Target, a Gfo/Idh/MocA family oxidoreductase from the Terrabacteria group: MRVAVLGAGFMGGTHAHAWHALPEVELTAIYAKSAARAAPLAESLRTGWTDNLGSILSDAAIDVVDVCLPSPLHREAAAAALVAGKHVLLEKPIALTELDARAIMAMAAASDRTFMVAHVLRFWPEYVELRRRVTAGELGLPRSALATRRQAFPAWSDLFTRADLTGGAVVDMMIHDFDALNWVLGAPTAVTARGRRNARSGGFDQVQVLIDYHAGASAIVDGGMEMPDTYPFGSRFEVLGDVGAAEYHFQAGGRSFEEGADLNRLTVYPADGEATVIPVEQYDPFAAEIAYFADCIRNRVSPDRVTAADALLALQVALAARSSLEANGATIALPEPVDQGEPK

Starting design, a 91-residue minibinder: SKDVFESKEEREGFANLMKSAFNKPEQRKEFKKALAKLKKKAKEKGESLDTQLSKGINIFIEEAKKHGNYQALMAMESQMSIVDAASWFKD

Folding the sequences together gives this model.
């Protein structure tokens, strides 16, 4: 299986390293706009690079294209790769607009190639274990959830951009939690949000989002990048059911990779019995999502862990949150699901 | 292209400083100084700053994976998505 990665940015590099480490796979090319970003990455992974996308798409020896380009390029790149007969892995968000997302979905559905959006929390050890327990009924019927994803504003002094290029914190960052909540709780029905525009970015970079779910649960996501400079990256994911609760809490810390994190803990609180800290086997979730996608190709099965509809639904929550913010916190109804499957 | 990271210690030190810049304001100051030093070294070796920064980012990814600190990759993704998009679409 021969793979090209489109984009030599941070996520392109993260995916390229994961592909390179995967047995039975050859990372053959990295595409980027210029040599300055692509050539050092390609050299470190002992592969080639090009600034010519057409040379990748016309190469019949390349089976897989992994799109890690900036989000505004997702529709064009995914469409061209599918038309060229490539299997496509696409970084989140699927697109910045519902129109583009639906166009990508339609092209993927019309193709006999494998297509998946890289919603990595569906492969993340603690989120996988938490969802397994919820699906097994260990918490009973879910009633409420809380997710947080918080960090200080980006520290890069010389590069500042407008949120319109990434969709801001809601589309670019909090979508992780929207997808994970949908995966655990099922179909969302309405979204209500609060926050303020950040003068530095022009977007909503610290936001509270209330999500109502068809099965009766509600969730709050508090996220963004306006925390004080003293606040390290942190995330939470908590579910309360009628017979128990589960709580994942991560807090970055330390001055070196050897020191690790200040906190990384999954705890289950049964209504009857004792609270238990769950030992979760650590693995590379980016390698896990890529290995899963590769296995779907080898086995000729659709990647039902993350469907195009799942990726569209996560984007719809994010866009509804933005619409709510722009409408002074009005509640935005989501369309009724046409084919509501059970969590996968 | 010539590598401005001349030792394993220099590469690991850059990656650790990059990680810590998310956690501590004083480390952001030190990281900014490290970037200025990197810019000067790149100019002396006839390479762009973008090339040397790309090497530093690759080392960060390697160190995060080596130590199983995958949440550092998640934290950096949020910071870098803005930077990468701006770089791609710059005027």
């Amino acid at each position: 299986m021969r793979v090209a990665v489109l984009g030599a940015g941070f996520m392109g590099g993260t995916h390229a390293h994961a592909w390179h480490a995967l047995p039975e796979v050859e990372l053959t090319a990295i595409y980027a706009k210029s040599a300055a970003r692509a050539a050092p990455l390609a050299e470190s992974l002992r592969t080639g690079w090009t600034d010519n996308l057409g040379s990748i798409l016309s190469d019949a020896a390349i089976d897989v294209v992994d799109v890690c380009l900036p989000s505004p390029l997702h529709r064009e790149a995914a469409a061209a790769a599918l038309v060229a007969g490539k299997h496509v892995l696409l970084e989140k968000p699927i697109a910045l607009t519902e129109l583009d997302a639906r166009a990508i979905m339609a092209m993927a559905a019309a193709s006999d190639r494998t297509f998946m959006v890289a919603h990595v929390l569906r492969f993340w050890p603690e989120y996988v274990e938490l969802r397994r327990r919820v699906t097994a009924g260990e918490l009973g019927l879910p009633r409420s959830a809380l997710a947080t994803r918080r960090q200080a504003f980006p520290a890069w002094s010389d590069l500042f951009t407008r949120a319109d290029l990434t969709g801001g914190a809601v589309v670019d960052m909090m979508i992780h939690d929207f997808d994970a909540l949908n995966w655990v709780l099922g179909a969302p029905t309405a979204v209500t949000a609060r926050g303020r525009r950040n003068a530095r970015s022009g977007g909503f970079d610290q936001v509270q989002v209330l999500i109502d779910y068809h099965a009766g649960a509600s969730a709050i996501v508090d996220g963004g990048m306006e925390m004080p400079d003293t606040y390290p990256f942190g995330s939470r994911f908590e579910v309360l059911g009628d017979v128990g609760a589960a709580e994942y809490h991560f807090q970055a810390g330390g001055r070196s990779f050897e020191e690790g994190a200040d906190l990384n803990r999954l705890t289950v609180y049964p209504a009857d019995g004792e609270a238990t800290v769950i030992p979760v086997e650590q693995y590379d979730p980016f390698a896990a999502e890529i290995a899963y996608f590769a296995d779907c190709i080898r086995n000729r099965v659709s990647p039902d862990r993350v469907t195009a509809a799942d990726a569209l639904l996560a984007l719809q929550v994010a866009l509804a949150a933005r619409s709510s913010l722009e409408a002074n916190g009005a509640t935005i109804a989501l369309p009724e699901p046409v084919d509501q499957g059970e969590p996968k | 292209s010539k590598d401005v990271f001349e030792s394993k210690e220099e590469r690991e030190g850059f990656a650790n400083l990059m990680k810590s810049a998310f956690n501590k304001p004083e480390q952001r100051k030190e990281f900014k100084k490290a970037l200025a030093k990197l810019k000067k070294k790149a100019k002396e070796k006839g390479e762009s700053l973008d090339t040397q920064l790309s090497k530093g980012i690759n080392i960060f990814i390697e160190e995060a994976k080596k130590h199983g600190n995958y949440q550092a990759l998640m934290a950096m993704e949020s910071q870098m998505s803005i930077v990468d998009a701006a770089s791609w679409f710059k005027d």

The site combined a hydrophobic surface around the target's F10, W124 and F286, a charged cluster of E91, K92 and D172 beside H176, and a flanking segment bearing W156 and F160. The binder laid its third helix against the target's F10, H17 and P40 and ran its fourth from W124, past the charges, to P70. All structures and binding effects described here came from computational prediction, not from laboratory measurement.

In terms of predicted binding, Y70K+M74D+A85Y was a large step backward from the starting design. The binder's Y70 and M74 had both rested on the target's W124, and A85 had fitted against P70 and L165. The mutant could not be placed reliably on the target. Burying new charges or crowding the alanine's space could have been responsible, but the swaps were not separated, and none was kept.

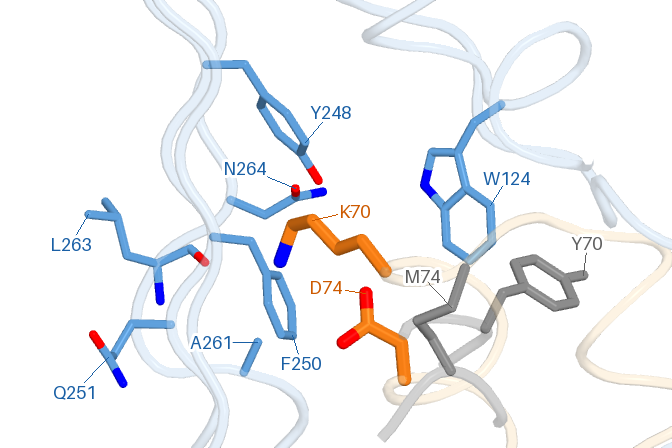
M74D and Y70K laid onto the starting pose near the target's W124, Y248 and F250, with old side chains gray, new ones orange and target residues blue. The close-ups each come from a single predicted structure, whose polar contacts are dashed; the text goes by what most predictions agree on, which may be fewer bonds.

The next mutant carried K55H, and predicted binding was enhanced by it. Histidine, in the third helix, leaned on the target's P40 just as lysine had, so that contact did not explain the gain. Nearby, the binder's S54 moved its backbone-directed hydrogen bond from the target's R37 to A36, while the binder's A86 reached R162. Removing a positive charge near R37 may have helped. This mutant became the current lead.

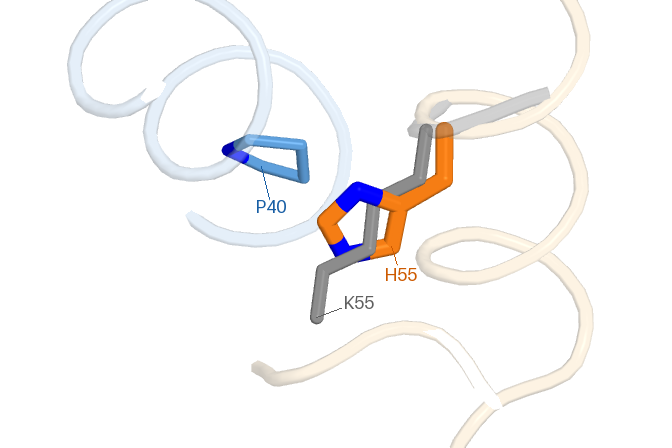
K55H beside the target's P40.

F60I probably impaired binding, and severely, in the model. The third-helix phenylalanine had touched the target's F10 and F257, whereas isoleucine reached only F257. The binder's N16 and K19 also lost contacts along the target's G253 to F257 stretch. A shorter, branched side chain apparently could not replace an aromatic ring against F10, and F60 stayed.

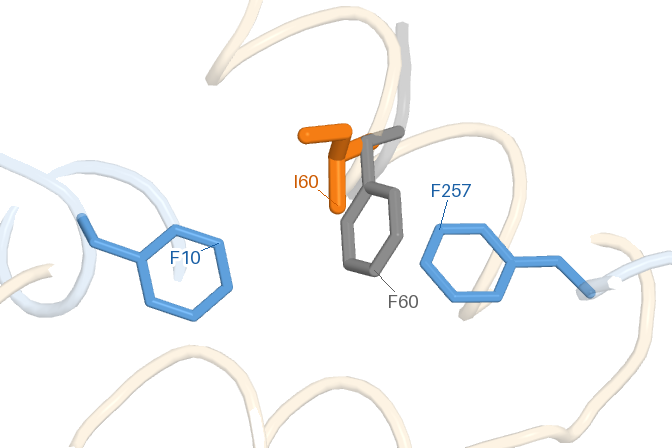
F60I with the target's F10 and F257.

For computed binding, P25K+Q79Y+S87F was an improvement over the current lead. In the fourth helix, Q79 had hydrogen-bonded to the target's W156 and touched P154 and F160. Tyrosine gave up W156, kept the other contacts, added Q151 and M225, and bonded to the backbone of A152. F87 lay against the target's R37, where serine had only grazed L159, while K25 abandoned proline's contacts with D229 and T230.

The binder's F5 and E10 also engaged the target's S157 to F160 segment. The added rings plausibly covered more surface, although no swap could be credited alone. All three were carried forward in the current lead.

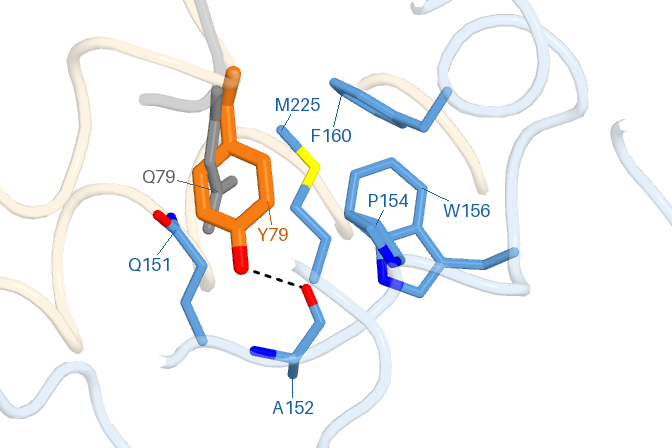
Q79Y among the target's Q151, A152, P154, W156, F160 and M225.

When H55S+E77K+F89Y was examined, predicted binding was essentially unaffected. The binder's E77, in the fourth helix, had formed a salt bridge with the target's K92 while sitting near the like-charged E91. Lysine reversed the arrangement, pairing with E91 and approaching K92, which suggested that this mixed cluster could accept either sign. S55 still touched the target's P40, and Y89 made only glancing contact around P70. The current lead was retained.

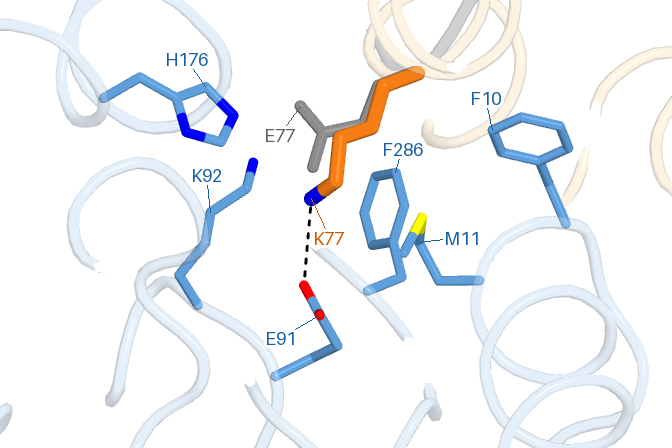
E77K near the target's E91, K92 and H176.

S54D probably made little difference to binding, according to the prediction. The third-helix serine had hydrogen-bonded to the target's R37 and the backbone of A36, and had touched P40. Aspartate replaced these with packing and a salt bridge to R37. The ion pair seemed only to repay what was lost, so serine remained.

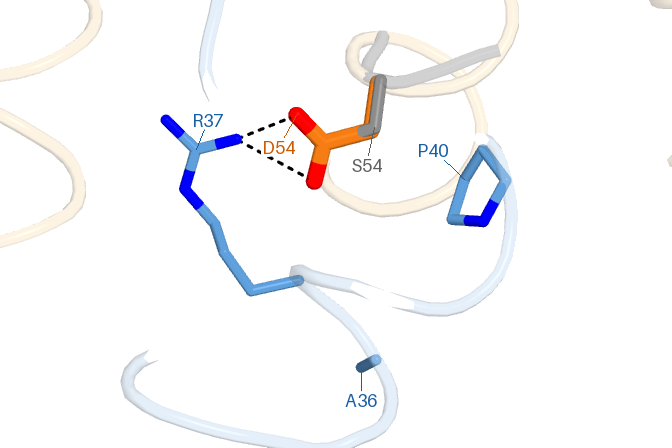
S54D with the target's A36, R37 and P40.

As modelled, E77M was a step backward from the current lead. Methionine extended the packing to the target's F10, V120 and F286 but gave up the salt bridge to K92 and the hydrogen bond to H176. The pose shifted, and the binder's F5 and E10 left the S157 to F160 segment. Together with the lysine mutant, this suggested that the cluster preferred a charged partner to extra hydrophobic contact. E77 was kept.

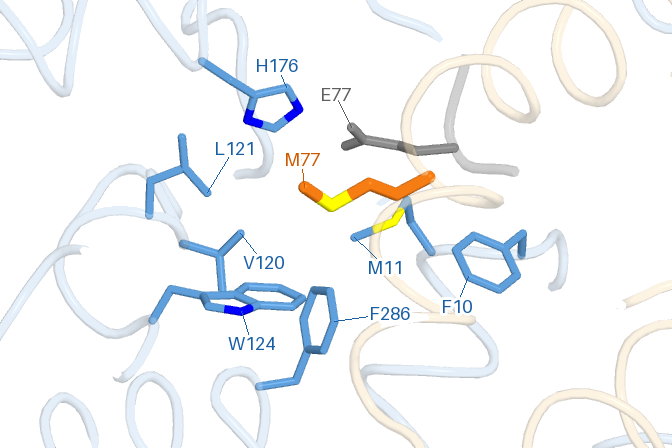
E77M among the target's F10, M11, V120, H176 and F286.

With S20E+K24D+H55Y, computed binding was about the same. The binder's S20 had only brushed the target's A252, and its loop residue K24 had paired with D262; neither acidic replacement found a lasting partner. Y55 kept the P40 contact and added a hydrogen bond to the target's E43. Either these peripheral changes mattered little or they offset one another, and none was adopted.

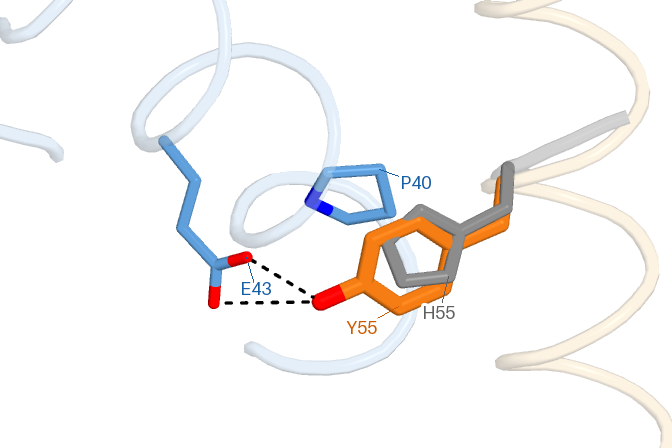
H55Y beside the target's P40 and E43.

I82Y+D84E+W88L, all in the fourth helix, was predicted to impair binding greatly. Y82 lost isoleucine's contact with the target's L159 but reached T166 and M225 and hydrogen-bonded to D205. E84 kept the bond to the backbone of the target's F10 but lost the salt bridge to R37. W88 had filled a pocket lined by Y31, A32, K33, L69, P70 and L73, of which leucine touched only P70 and L73. An underfilled pocket was a plausible cause, though the other swaps may have contributed. The current lead stood.

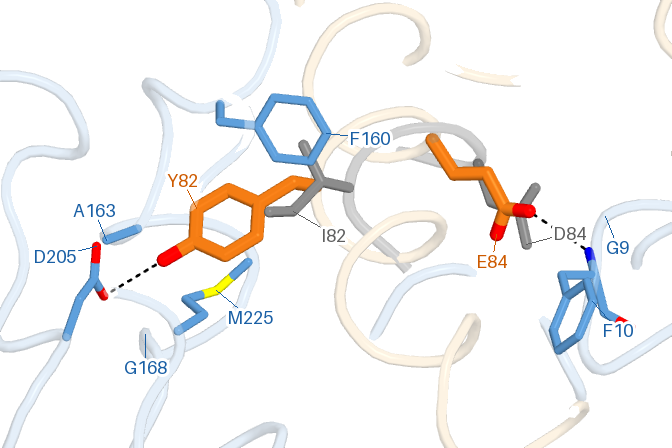
I82Y and D84E with the target's G9, F10, F160, D205 and M225.

In terms of modelled binding, S20Y fell far behind the current lead. Serine, in the first helix, had scarcely met the target's A252, and tyrosine made no persistent contact. The contacts did not explain so large a loss. Because glutamate had been tolerated here in a combined mutant, the ring may have disturbed the binder's own packing. S20 stayed.

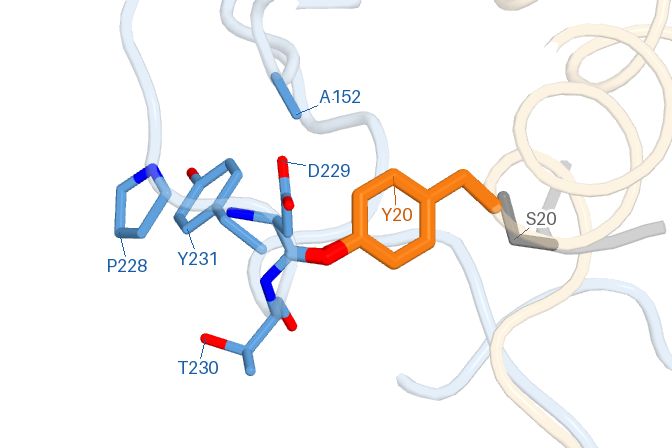
S20Y near the target's A152, P228, D229, T230 and Y231.

Next came E10Q, which left predicted binding largely unaffected. The first-helix glutamate had hydrogen-bonded to the target's S157, while glutamine only skimmed W156 and S157. That bond evidently contributed little by itself, and the swap was not taken up.

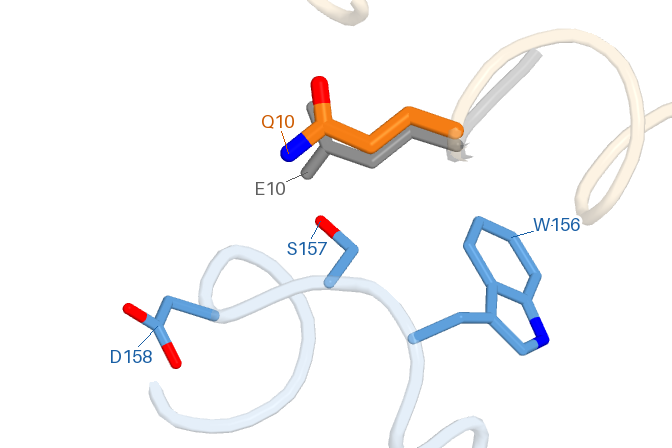
E10Q beside the target's W156, S157 and D158.

F89Y on its own probably made no difference to binding in the model. Phenylalanine, at the end of the fourth helix, had rested on the target's P70 and P72. Tyrosine met them more loosely, and the binder's W88 lost its contact with A32. The hydroxyl found no partner on the target and seemed to offer nothing, so F89 remained.

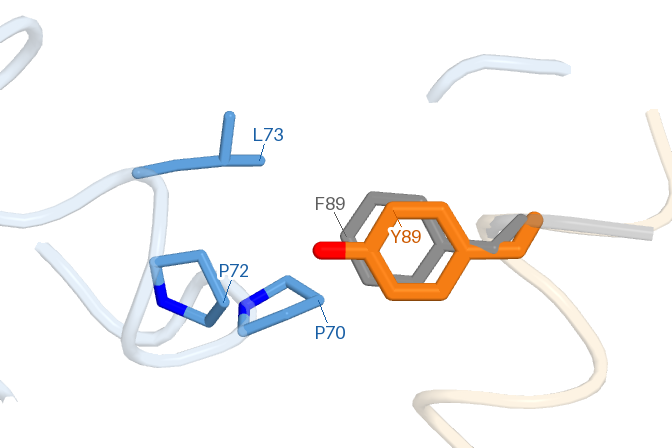
F89Y with the target's P70, P72 and L73.

For predicted binding, Y70E was neither a gain nor a loss relative to the current lead. Tyrosine, at the start of the fourth helix, had covered the target's W124, Y283, D284 and P285. Glutamate traded Y283 for F286 and kept the rest, despite approaching the like-charged D284. The position apparently needed no ring, though the swap was not retained.

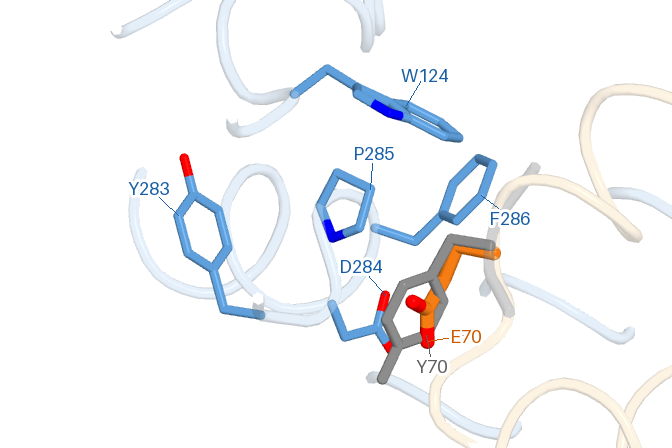
Y70E among the target's W124, Y283, D284, P285 and F286.

Y70F was then examined, and computed binding was about unchanged. Phenylalanine reproduced tyrosine's contacts with the target's W124, Y283, D284 and P285, implying that the hydroxyl was dispensable. The current lead kept Y70.

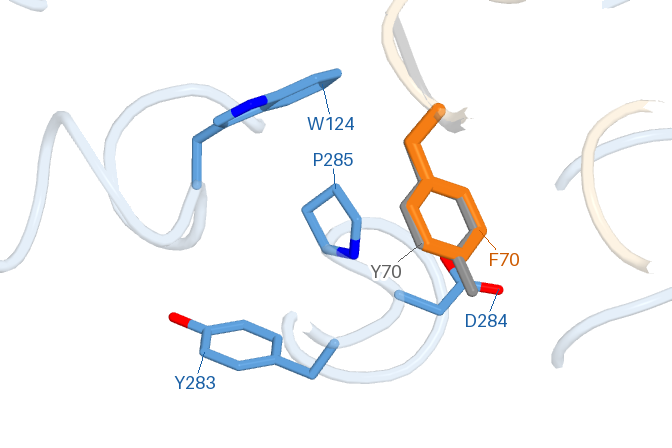
Y70F against the target's W124, Y283, D284 and P285.

N23H+I61F+A85M probably impaired binding, as the model had it. In the binder's loop, H23 added contact with the target's F250 but lost asparagine's hydrogen bond to D262. M85 reached P70 and P72 as well as L165. In the third helix, F61 kept the target's T14 and H17 but lost isoleucine's fit against F10 and G13, and the binder's N58 lost its bonds to H17 and S44. The larger ring may have displaced this helix, but its effect was not isolated. The swaps were discarded.

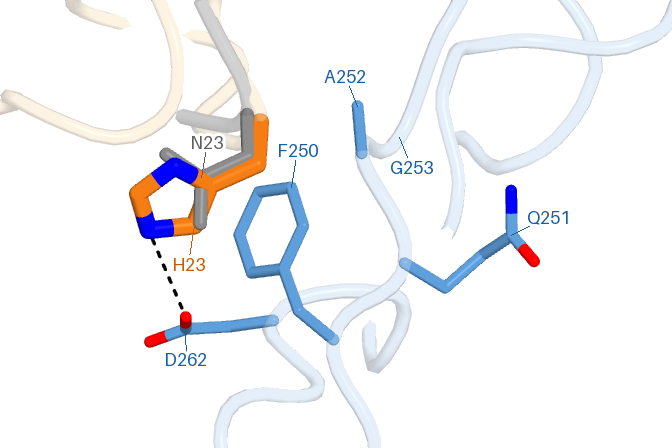
N23H with the target's F250, A252 and D262.

The best design overall carried P25K+K55H+Q79Y+S87F. It had a confidently modelled interface and was predicted to bind far better than the starting design.

Final design: SKDVFESKEEREGFANLMKSAFNKKEQRKEFKKALAKLKKKAKEKGESLDTQLSHGINIFIEEAKKHGNYQALMAMESYMSIVDAAFWFKD

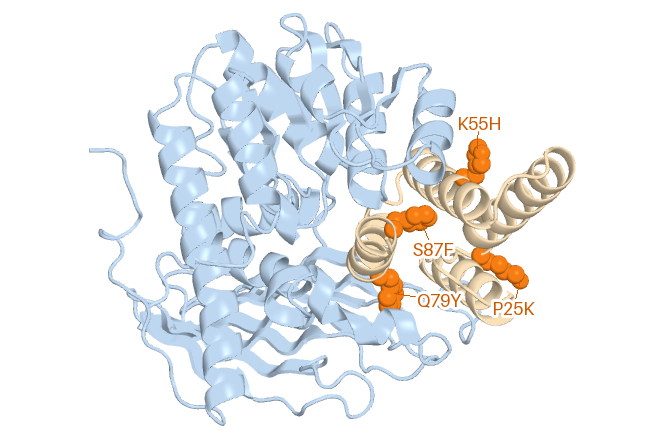
The whole final complex, with the target pale blue, the binder pale orange and the side chains that differ from the start as orange spheres.

The predictions favored a binder that covered the target's F10 with an aromatic ring at position 60, supported by I57, I61, L73 and M80. They favored a charge at 77 facing the target's E91 and K92, with glutamate the retained choice. Evidence from combined swaps also supported rings at 79 and 87, against the target's P154 and R37 respectively, and keeping M74 on W124, D84 paired with R37, W88 in its pocket and a small residue at 85. Histidine was preferred to lysine at 55, while positions 10, 54, 70 and 89 tolerated the single swaps tried. The clearest things to avoid were isoleucine at 60, methionine at 77 and tyrosine at 20.